# Side-chain changes in a minibinder against RatA

The target is RatA, the ribosome-associated toxin of the bacterial RatAB toxin-antitoxin module.

Target sequence: MTEIHRSAQVPYGAAQMYALVTDVASYPQFLPWCDNVEVLQESDAEVQARVSLAVGKLHQHFTTRNRLQPYDSVVMELVEGPFKHLTGFWKFQPLDAGCHVSLDMRFEFKNTLTRLALGGPFNKFANTLMDAFIQRAHDMYG

Starting minibinder, 64 residues: SIDKEFVRFFKAALKYMEENGIDNDDFRKIAMQTSNEFEDAGGDVELKKRIFARAKKAIRKLMQ

Structure prediction before any mutation:
Amino acid sequence: MTEIHRSAQVPYGAAQMYALVTDVASYPQFLPWCDNVEVLQESDAEVQARVSLAVGKLHQHFTTRNRLQPYDSVVMELVEGPFKHLTGFWKFQPLDAGCHVSLDMRFEFKNTLTRLALGGPFNKFANTLMDAFIQRAHDMYG
Amino acid sequence: SIDKEFVRFFKAALKYMEENGIDNDDFRKIAMQTSNEFEDAGGDVELKKRIFARAKKAIRKLMQ
């Protein structure tokens, strides 16, 4: 089981940061290695999306269900992919100026061979998510 | 077991390729394909042996 914990204080509001995280169709514009996102189902409470990653010659996808609490949190769970477990939790806490954004992510690949193939690339992707969203926020709101 | 031998071979091959600066994109593709084939094979040990033999040959060719 791999666990990723990231947080940052940003000068943008909780609603602004929530909007970036939940606009999954825009991910290919700014997330490294993300070449496509297909929105399978979308409502005010839930987004299901198929995320496609391309690293070198390797192309993989996974499908998540994202349960939404507007402006407060996003819970991401695996629907389908090369994992035994994949969960994520985004939290957006308003501050007097801006917000505190946190990401907690846990994952385990299906087996050792999948981990040998995907582990390096996916660990790098997972560890750069917060920085990519912060940079996107600067580009969009700064 | 064949599963343990398989994992040991792939770990050693990846280590060798990384230590020698060999591009491992094709290694990752073979590893993913073989993982899926092993999963589909279930308890069929003879099929797993054939899958392993093919994968081993392909990986050794990358290391040349």
């Amino acid at each position: 089981m791999t666990e990723i914990h990231r947080s940052a204080q940003v000068p943008y509001g909780a609603a602004q940061m929530y909007a970036l995280v939940t606009d999954v169709a825009s991910y290919p514009q700014f997330l490294p290695w993300c070449d496509n996102v297909e929105v399978l189902q979308e409502s005010d409470a839930e987004v299901q999306a198929r995320v496609s990653l391309a690293v070198g010659k390797l192309h993989q996808h996974f499908t998540t269900r994202n349960r939404l609490q507007p402006y407060d949190s996003v819970v991401m769970e695996l629907v389908e992919g090369p994992f035994k477990h994949l969960t994520g939790f985004w939290k957006f806490q308003p501050l007097d100026a801006g917000c505190h954004v946190s990401l907690d992510m846990r994952f385990e690949f299906k087996n050792t061979l999948t981990r040998l193939a995907l582990g390096g690339p996916f660990n790098k992707f997972a560890n750069t998510l917060m920085d990519a969203f912060i940079q996107r926020a600067h580009d969009m709101y700064g | 077991s064949i599963d343990k031998e398989f994992v040991r071979f792939f770990k050693a091959a990846l280590k060798y390729m990384e230590e020698n600066g060999i591009d491992n994109d094709d290694f990752r593709k073979i590893a993913m394909q073989t993982s899926n084939e092993f999963e589909d094979a279930g308890g069929d040990v003879e099929l797993k042996k054939r899958i392993f033999a093919r994968a081993k040959k392909a990986i050794r060719k990358l290391m040349q």

The site centers on a largely nonpolar helical stretch of RatA bearing Thr112, Leu113, Thr114, Arg115, Leu116, Ala117, Leu118 and Pro121. Around it lie loop residues Lys57, Lys110 and Asn111 and strand residues Leu58 and Gln60. The binder meets this surface with its helices 1 and 2. All structures and binding effects described here are computed, not measured in a laboratory.

## The two contact helices

Round 1 changes binder Asp25 to Val and Asp26 to Gln. Asp25 rests against target Lys57 and hydrogen-bonds to its backbone, while Asp26 forms a salt bridge with it. If both mutations are applied, predicted binding goes down. The variant cannot be placed reliably on RatA. Losing the polar links to Lys57 may be responsible, but the two effects are not separated.

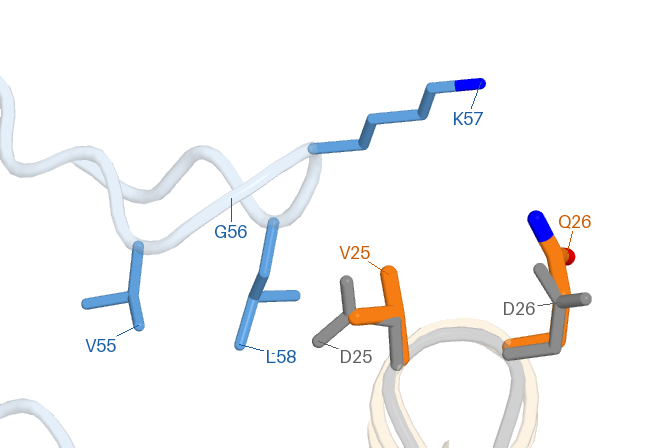
Asp25 to Val and Asp26 to Gln near target Val55, Gly56, Lys57 and Leu58, with old side chains gray, new ones orange and target residues blue. In every panel, a dashed line is a polar contact in that particular model; the text goes by what most predictions agree on, which may be fewer bonds.

Round 2 changes binder Met32, which lies against target Thr114, Ala117 and Leu118, to Leu. With this mutation, RatA is expected to find the binder an essentially unchanged partner. Leucine keeps those contacts and adds Leu58, suggesting that either nonpolar side chain suits the patch. Met32 stays.

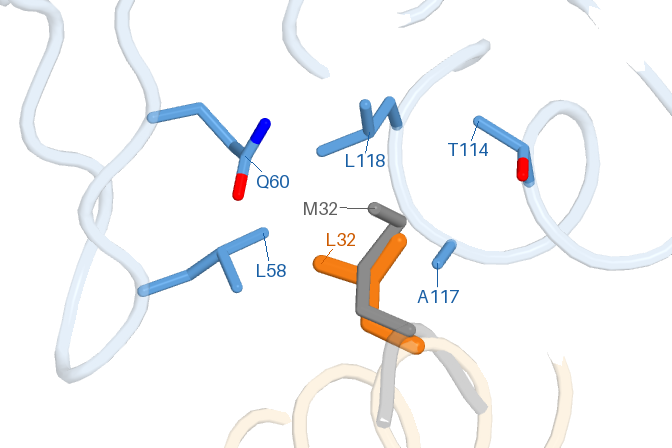
Met32 to Leu among target Leu58, Gln60, Thr114, Ala117 and Leu118.

Round 3 changes binder Leu14 to Trp and Ala31 to Gln. Leu14 grazes target Leu116, and Ala31 sits against Leu113. Here the pair lowers predicted binding. No dependable complex emerges, and either larger side chain could be crowding the target helix.

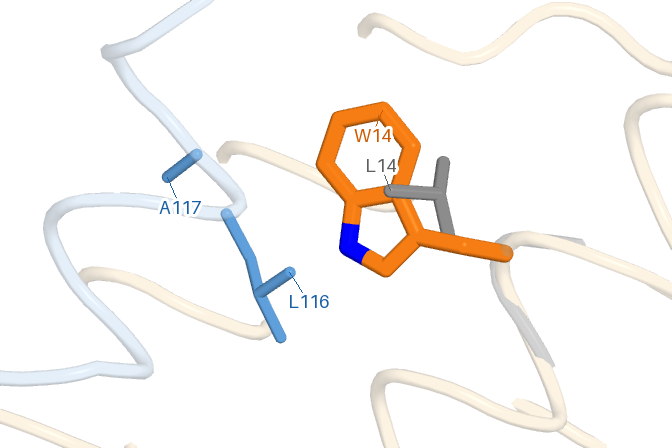
Leu14 to Trp, overlaid on the earlier design's pose, beside target Leu116 and Ala117.

Round 4 changes binder Lys11 to Phe. The lysine touches target Leu116 and lies near the like charge of Arg115. The mutation is computed to be unfavorable for binding. The binder's placement becomes uncertain, so contacts cannot explain why removing an apparent repulsion fails to help.

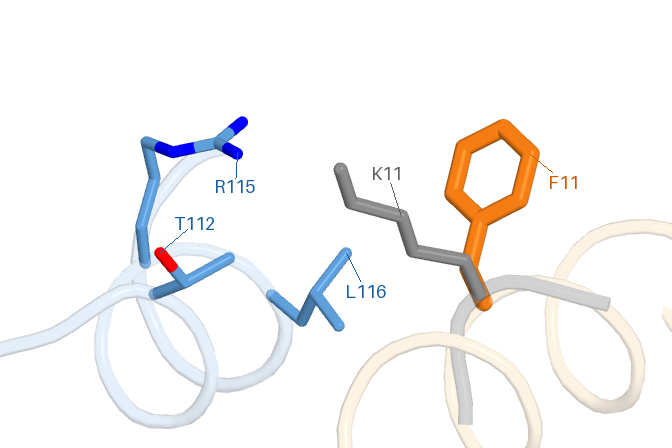
Lys11 to Phe near target Thr112, Arg115 and Leu116.

## The face of helix 2

Round 5 changes binder Arg28 to Leu and Ser35 to Ala. Arg28 leans on target Ala117 and Pro121, while Ser35 touches Leu113 and hydrogen-bonds to Asn111 and Thr114. This variant is predicted to bind less tightly than the running best. It has no well-defined bound arrangement, and neither mutation can be blamed alone.

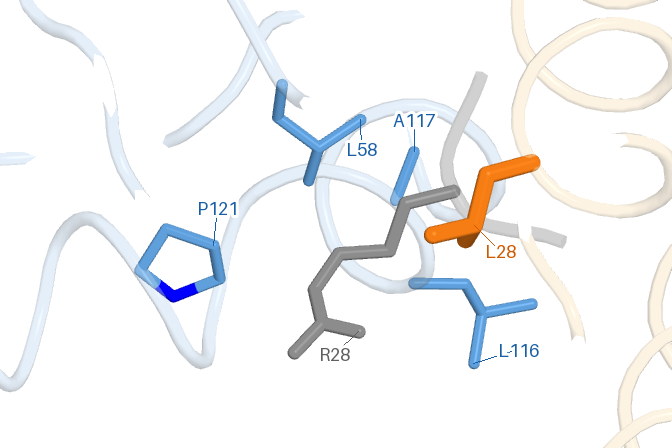
Arg28 to Leu near target Leu58, Leu116, Ala117 and Pro121.

Round 6 changes binder Ala31, in contact with target Leu113, to Met. If this mutation is applied, modelled binding falls. No trustworthy pose results. A long side chain probably lacks room here, which would also fit round 3.

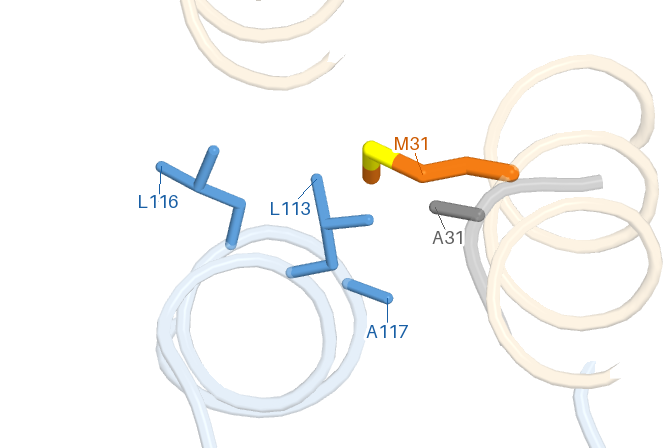
Ala31 to Met facing target Leu113, Leu116 and Ala117.

Round 7 changes binder Lys29, which lies alongside target Lys57, to Val. With valine built in, RatA is expected to find the binder a tighter partner. Val29 touches both Lys57 and Leu58, and binder Met32 now reaches Leu58 too. The gain plausibly comes from replacing a positive charge beside Lys57 with compact nonpolar surface. This variant becomes the running best.

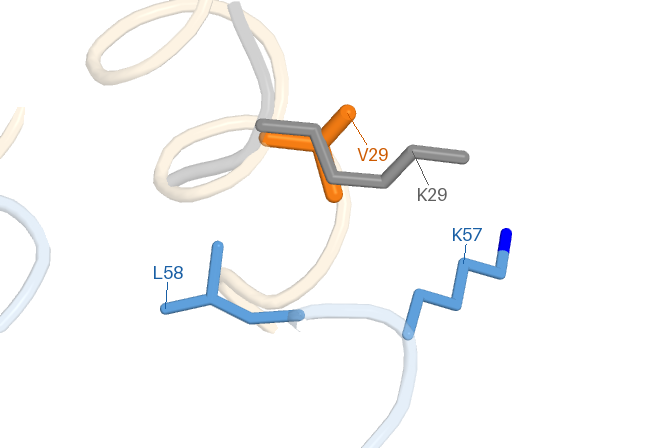
Lys29 to Val beside target Lys57 and Leu58.

Round 8 changes binder Ser35, which sits by target Asn111, Leu113 and Thr114, to Tyr. Here the mutation sharply lowers predicted binding. The model finds no convincing fit, and the likely reason is that an aromatic ring is too large for the space serine occupies.

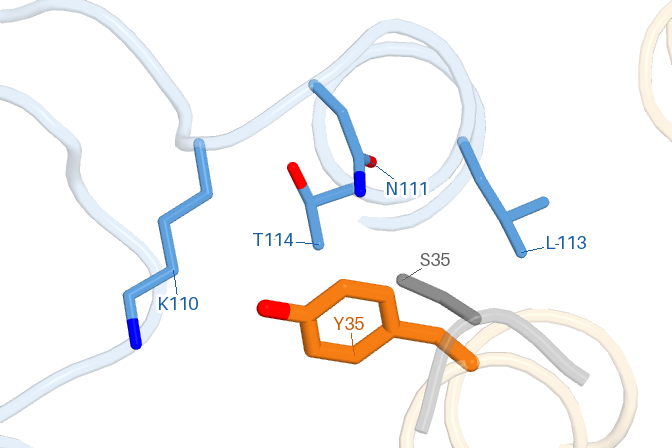
Ser35 to Tyr near target Lys110, Asn111, Leu113 and Thr114.

## The connecting loop and the nonpolar center

Round 9 changes binder Asn24 to Ile, in the loop between helices 1 and 2. The asparagine makes no lasting contact with RatA. The mutation is predicted to be strongly favorable for binding. Isoleucine makes none either, so contacts do not explain the gain, although an effect on the binder's own fold is possible. Ile24 joins Val29 in the running best.

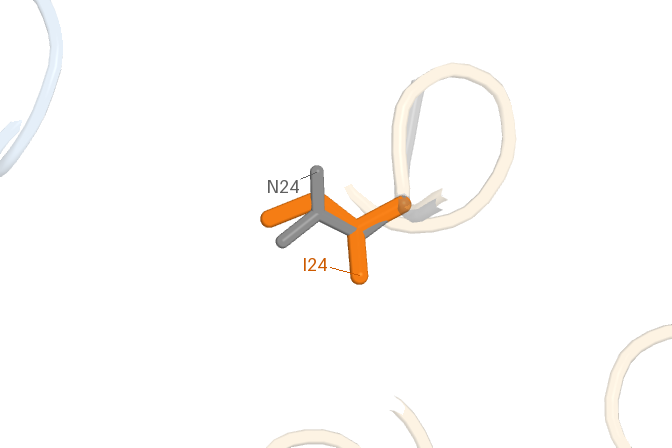
Asn24 to Ile, with no target residue near enough to be drawn.

Round 10 changes binder Leu14, now settled against target Leu116, to Gln. The variant is computed to bind less tightly than the running best. Glutamine still touches Leu116 and hydrogen-bonds to its backbone, and binder Ser35 gains a bond to target Thr114. These bonds may not repay the cost of partly burying a polar amide.

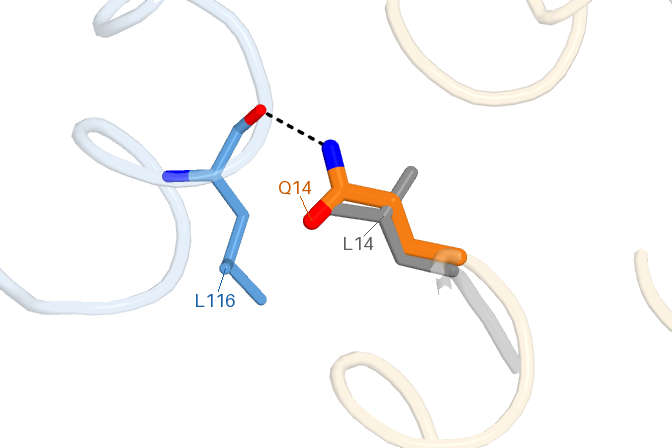
Leu14 to Gln beside target Leu116.

Round 11 changes binder Met32 to Gln. The methionine spans target Leu58, Thr114, Ala117 and Leu118. If this mutation is applied, predicted binding drops steeply. Glutamine retains only Leu58, although binder Asp26 gains packing against target Lys57. Since leucine is tolerated and glutamine is close to methionine in size, nonpolar character appears to be what matters.

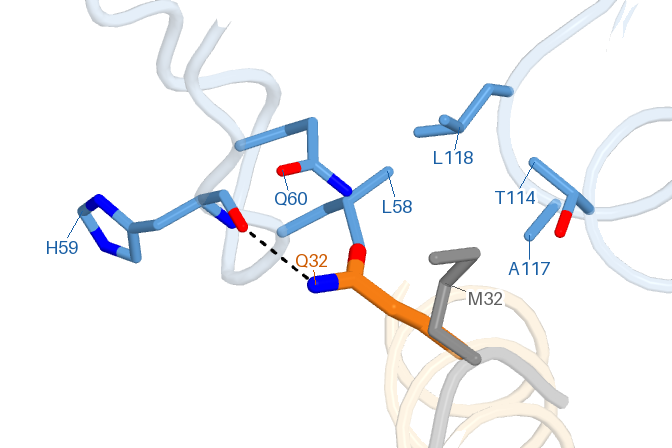
Met32 to Gln among target Leu58, Gln60, Thr114, Ala117 and Leu118.

Round 12 changes binder Phe10, which rests on target Leu113, to Leu. With this substitution, RatA is expected to find the binder a looser partner. Leu10 touches Leu113 and Leu116, and binder Asp26, Met32 and Ser35 gain contacts. However, binder Leu14 leaves target Leu116, and binder Arg28 loses a hydrogen bond to the backbone of target Ala117. The shorter, branched side chain may seat the helices less well.

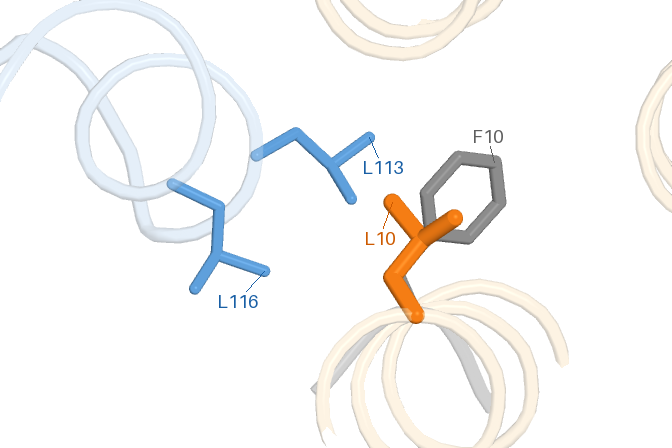
Phe10 to Leu beside target Leu113 and Leu116.

Round 13 changes binder Ala31, next to target Leu113, to Leu. Here the mutation greatly lowers computed binding. Leucine reaches Leu113, Leu116 and Ala117, but binder Phe10 and Leu14 lose their hold on that helix, and binder Asp25 loses its hydrogen bond to target Lys57. The extra bulk seems to wedge the partners apart, consistent with the Met and Gln variants.

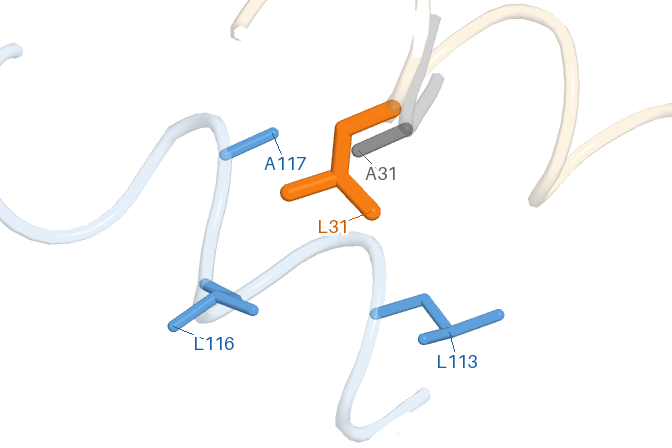
Ala31 to Leu facing target Leu113, Leu116 and Ala117.

## Around target Leu113 and Lys57

Round 14 changes binder Phe6 to Ala and Asp25 to Ser. Phe6 contacts target Leu113, while Asp25 touches Gly56 and Lys57 and hydrogen-bonds to the Lys57 backbone. The pair is predicted to be favorable for binding. Ala6 only brushes Leu113, and Ser25 has no persistent contact. Binder Val7 and Thr34 now meet target Leu113, and Met32 reaches target Gln60, while binder Leu14, Arg28 and Val29 give up some interactions. The binder may settle into a better fit, but neither mutation can be credited alone. Both are carried forward.

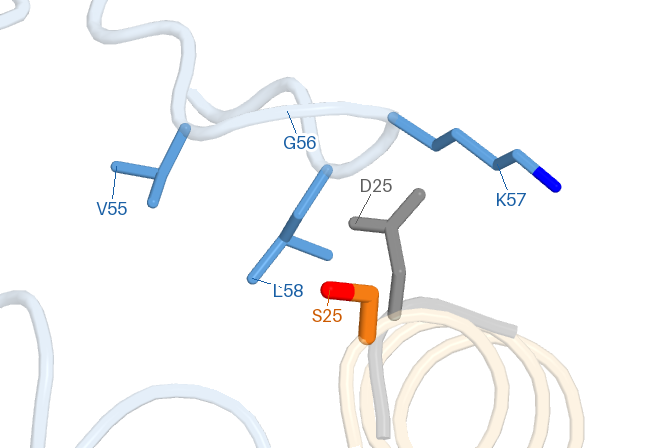
Asp25 to Ser near target Val55, Gly56, Lys57 and Leu58.

Round 15 changes binder Phe10, still against target Leu113, to Met. The variant is predicted to bind about as tightly as the running best. Methionine keeps the contact, and binder Phe38 also reaches Leu113. A long, flexible chain may replace the ring more readily than leucine does. Phe10 stays.

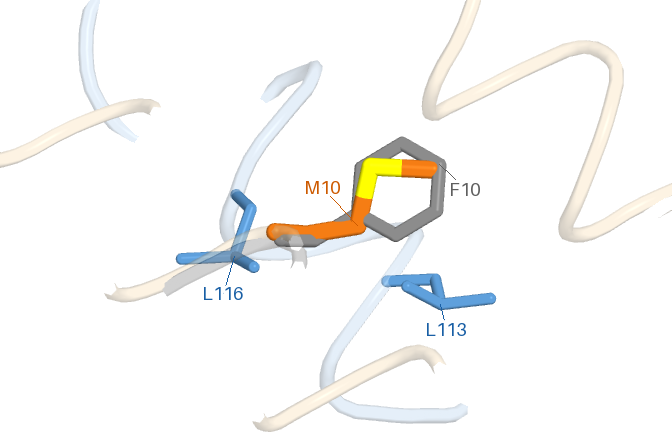
Phe10 to Met beside target Leu113 and Leu116.

Round 16 changes binder Arg28, which stretches across target Leu58, Ala117 and Pro121, to Thr. If this mutation is applied, modelled binding goes down. Threonine merely skims Leu58 and Ala117, while binder Met32 and Thr34 lose target Gln60 and Leu113, respectively. Arginine's length probably supplies packing that threonine cannot.

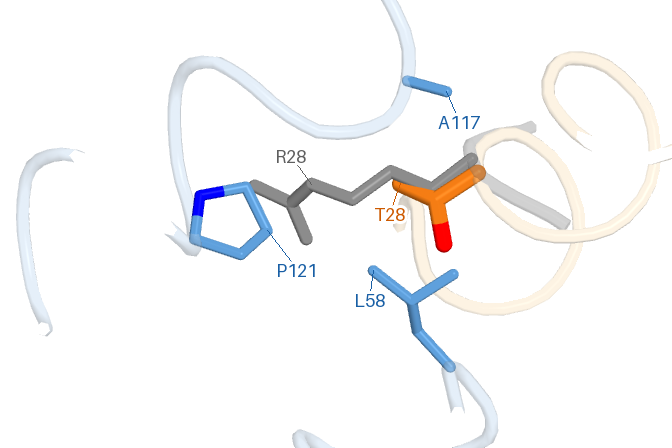
Arg28 to Thr near target Leu58, Ala117 and Pro121.

Round 17 changes binder Ile22 to Phe and Ser35 to Gly. Loop residue Ile22 has no stable target contact, whereas Ser35 touches target Leu113 and hydrogen-bonds to Asn111 and Thr114. With both mutations, RatA is expected to find the binder a roughly unchanged partner. Phe22 also stays unengaged, and Gly35 makes a backbone hydrogen bond with Asn111. Binder Val7 loses target Leu113 and binder Glu39 loses its salt bridge to target Lys110, but new contacts from binder Ser25, Arg28 and Val29 may compensate. Neither mutation is kept.

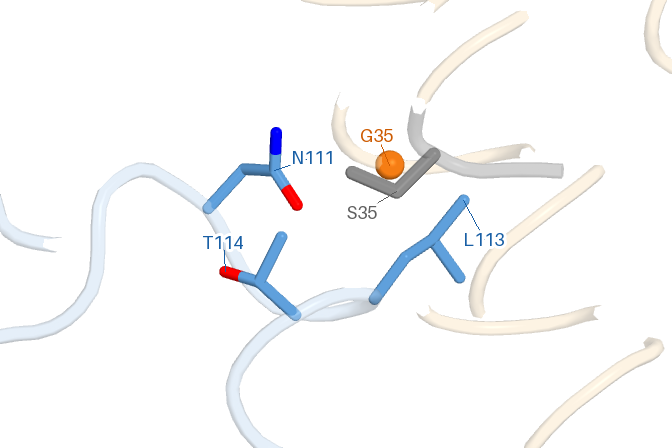
Ser35 to Gly near target Asn111, Leu113 and Thr114.

## The whole interface

The best design combines Phe6 to Ala, Asn24 to Ile, Asp25 to Ser and Lys29 to Val, and its predicted binding is far better than that of the start.

Final sequence: SIDKEAVRFFKAALKYMEENGIDISDFRVIAMQTSNEFEDAGGDVELKKRIFARAKKAIRKLMQ

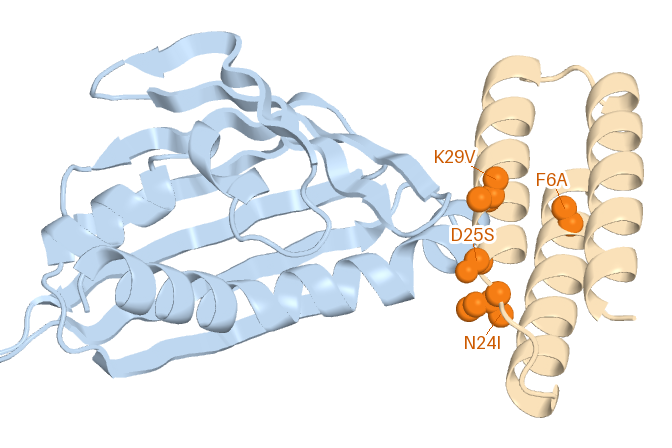
The final complex, with RatA pale blue, the binder pale orange and side chains that differ from the start as orange spheres.

The predictions favor a binder that covers RatA's nonpolar helix and neighboring Leu58 without crowding them. On the binder, this means Met or Leu at position 32, Phe or Met at 10, and the long side chains of Arg28 and Lys11. Position 31 should stay as small as alanine, and position 35 also suits a small residue, with serine supplying hydrogen bonds. At the edges, binder Asp26 and Glu39 pair with target Lys57 and Lys110, though neither is tested alone.

The predictions also prefer Val to Lys at binder position 29, Ile to Asn at 24, and Ala6 with Ser25 as a pair. They argue against bulk at 31 or 35, glutamine at 14 or 32, leucine at 10, phenylalanine at 11 and a short side chain at 28.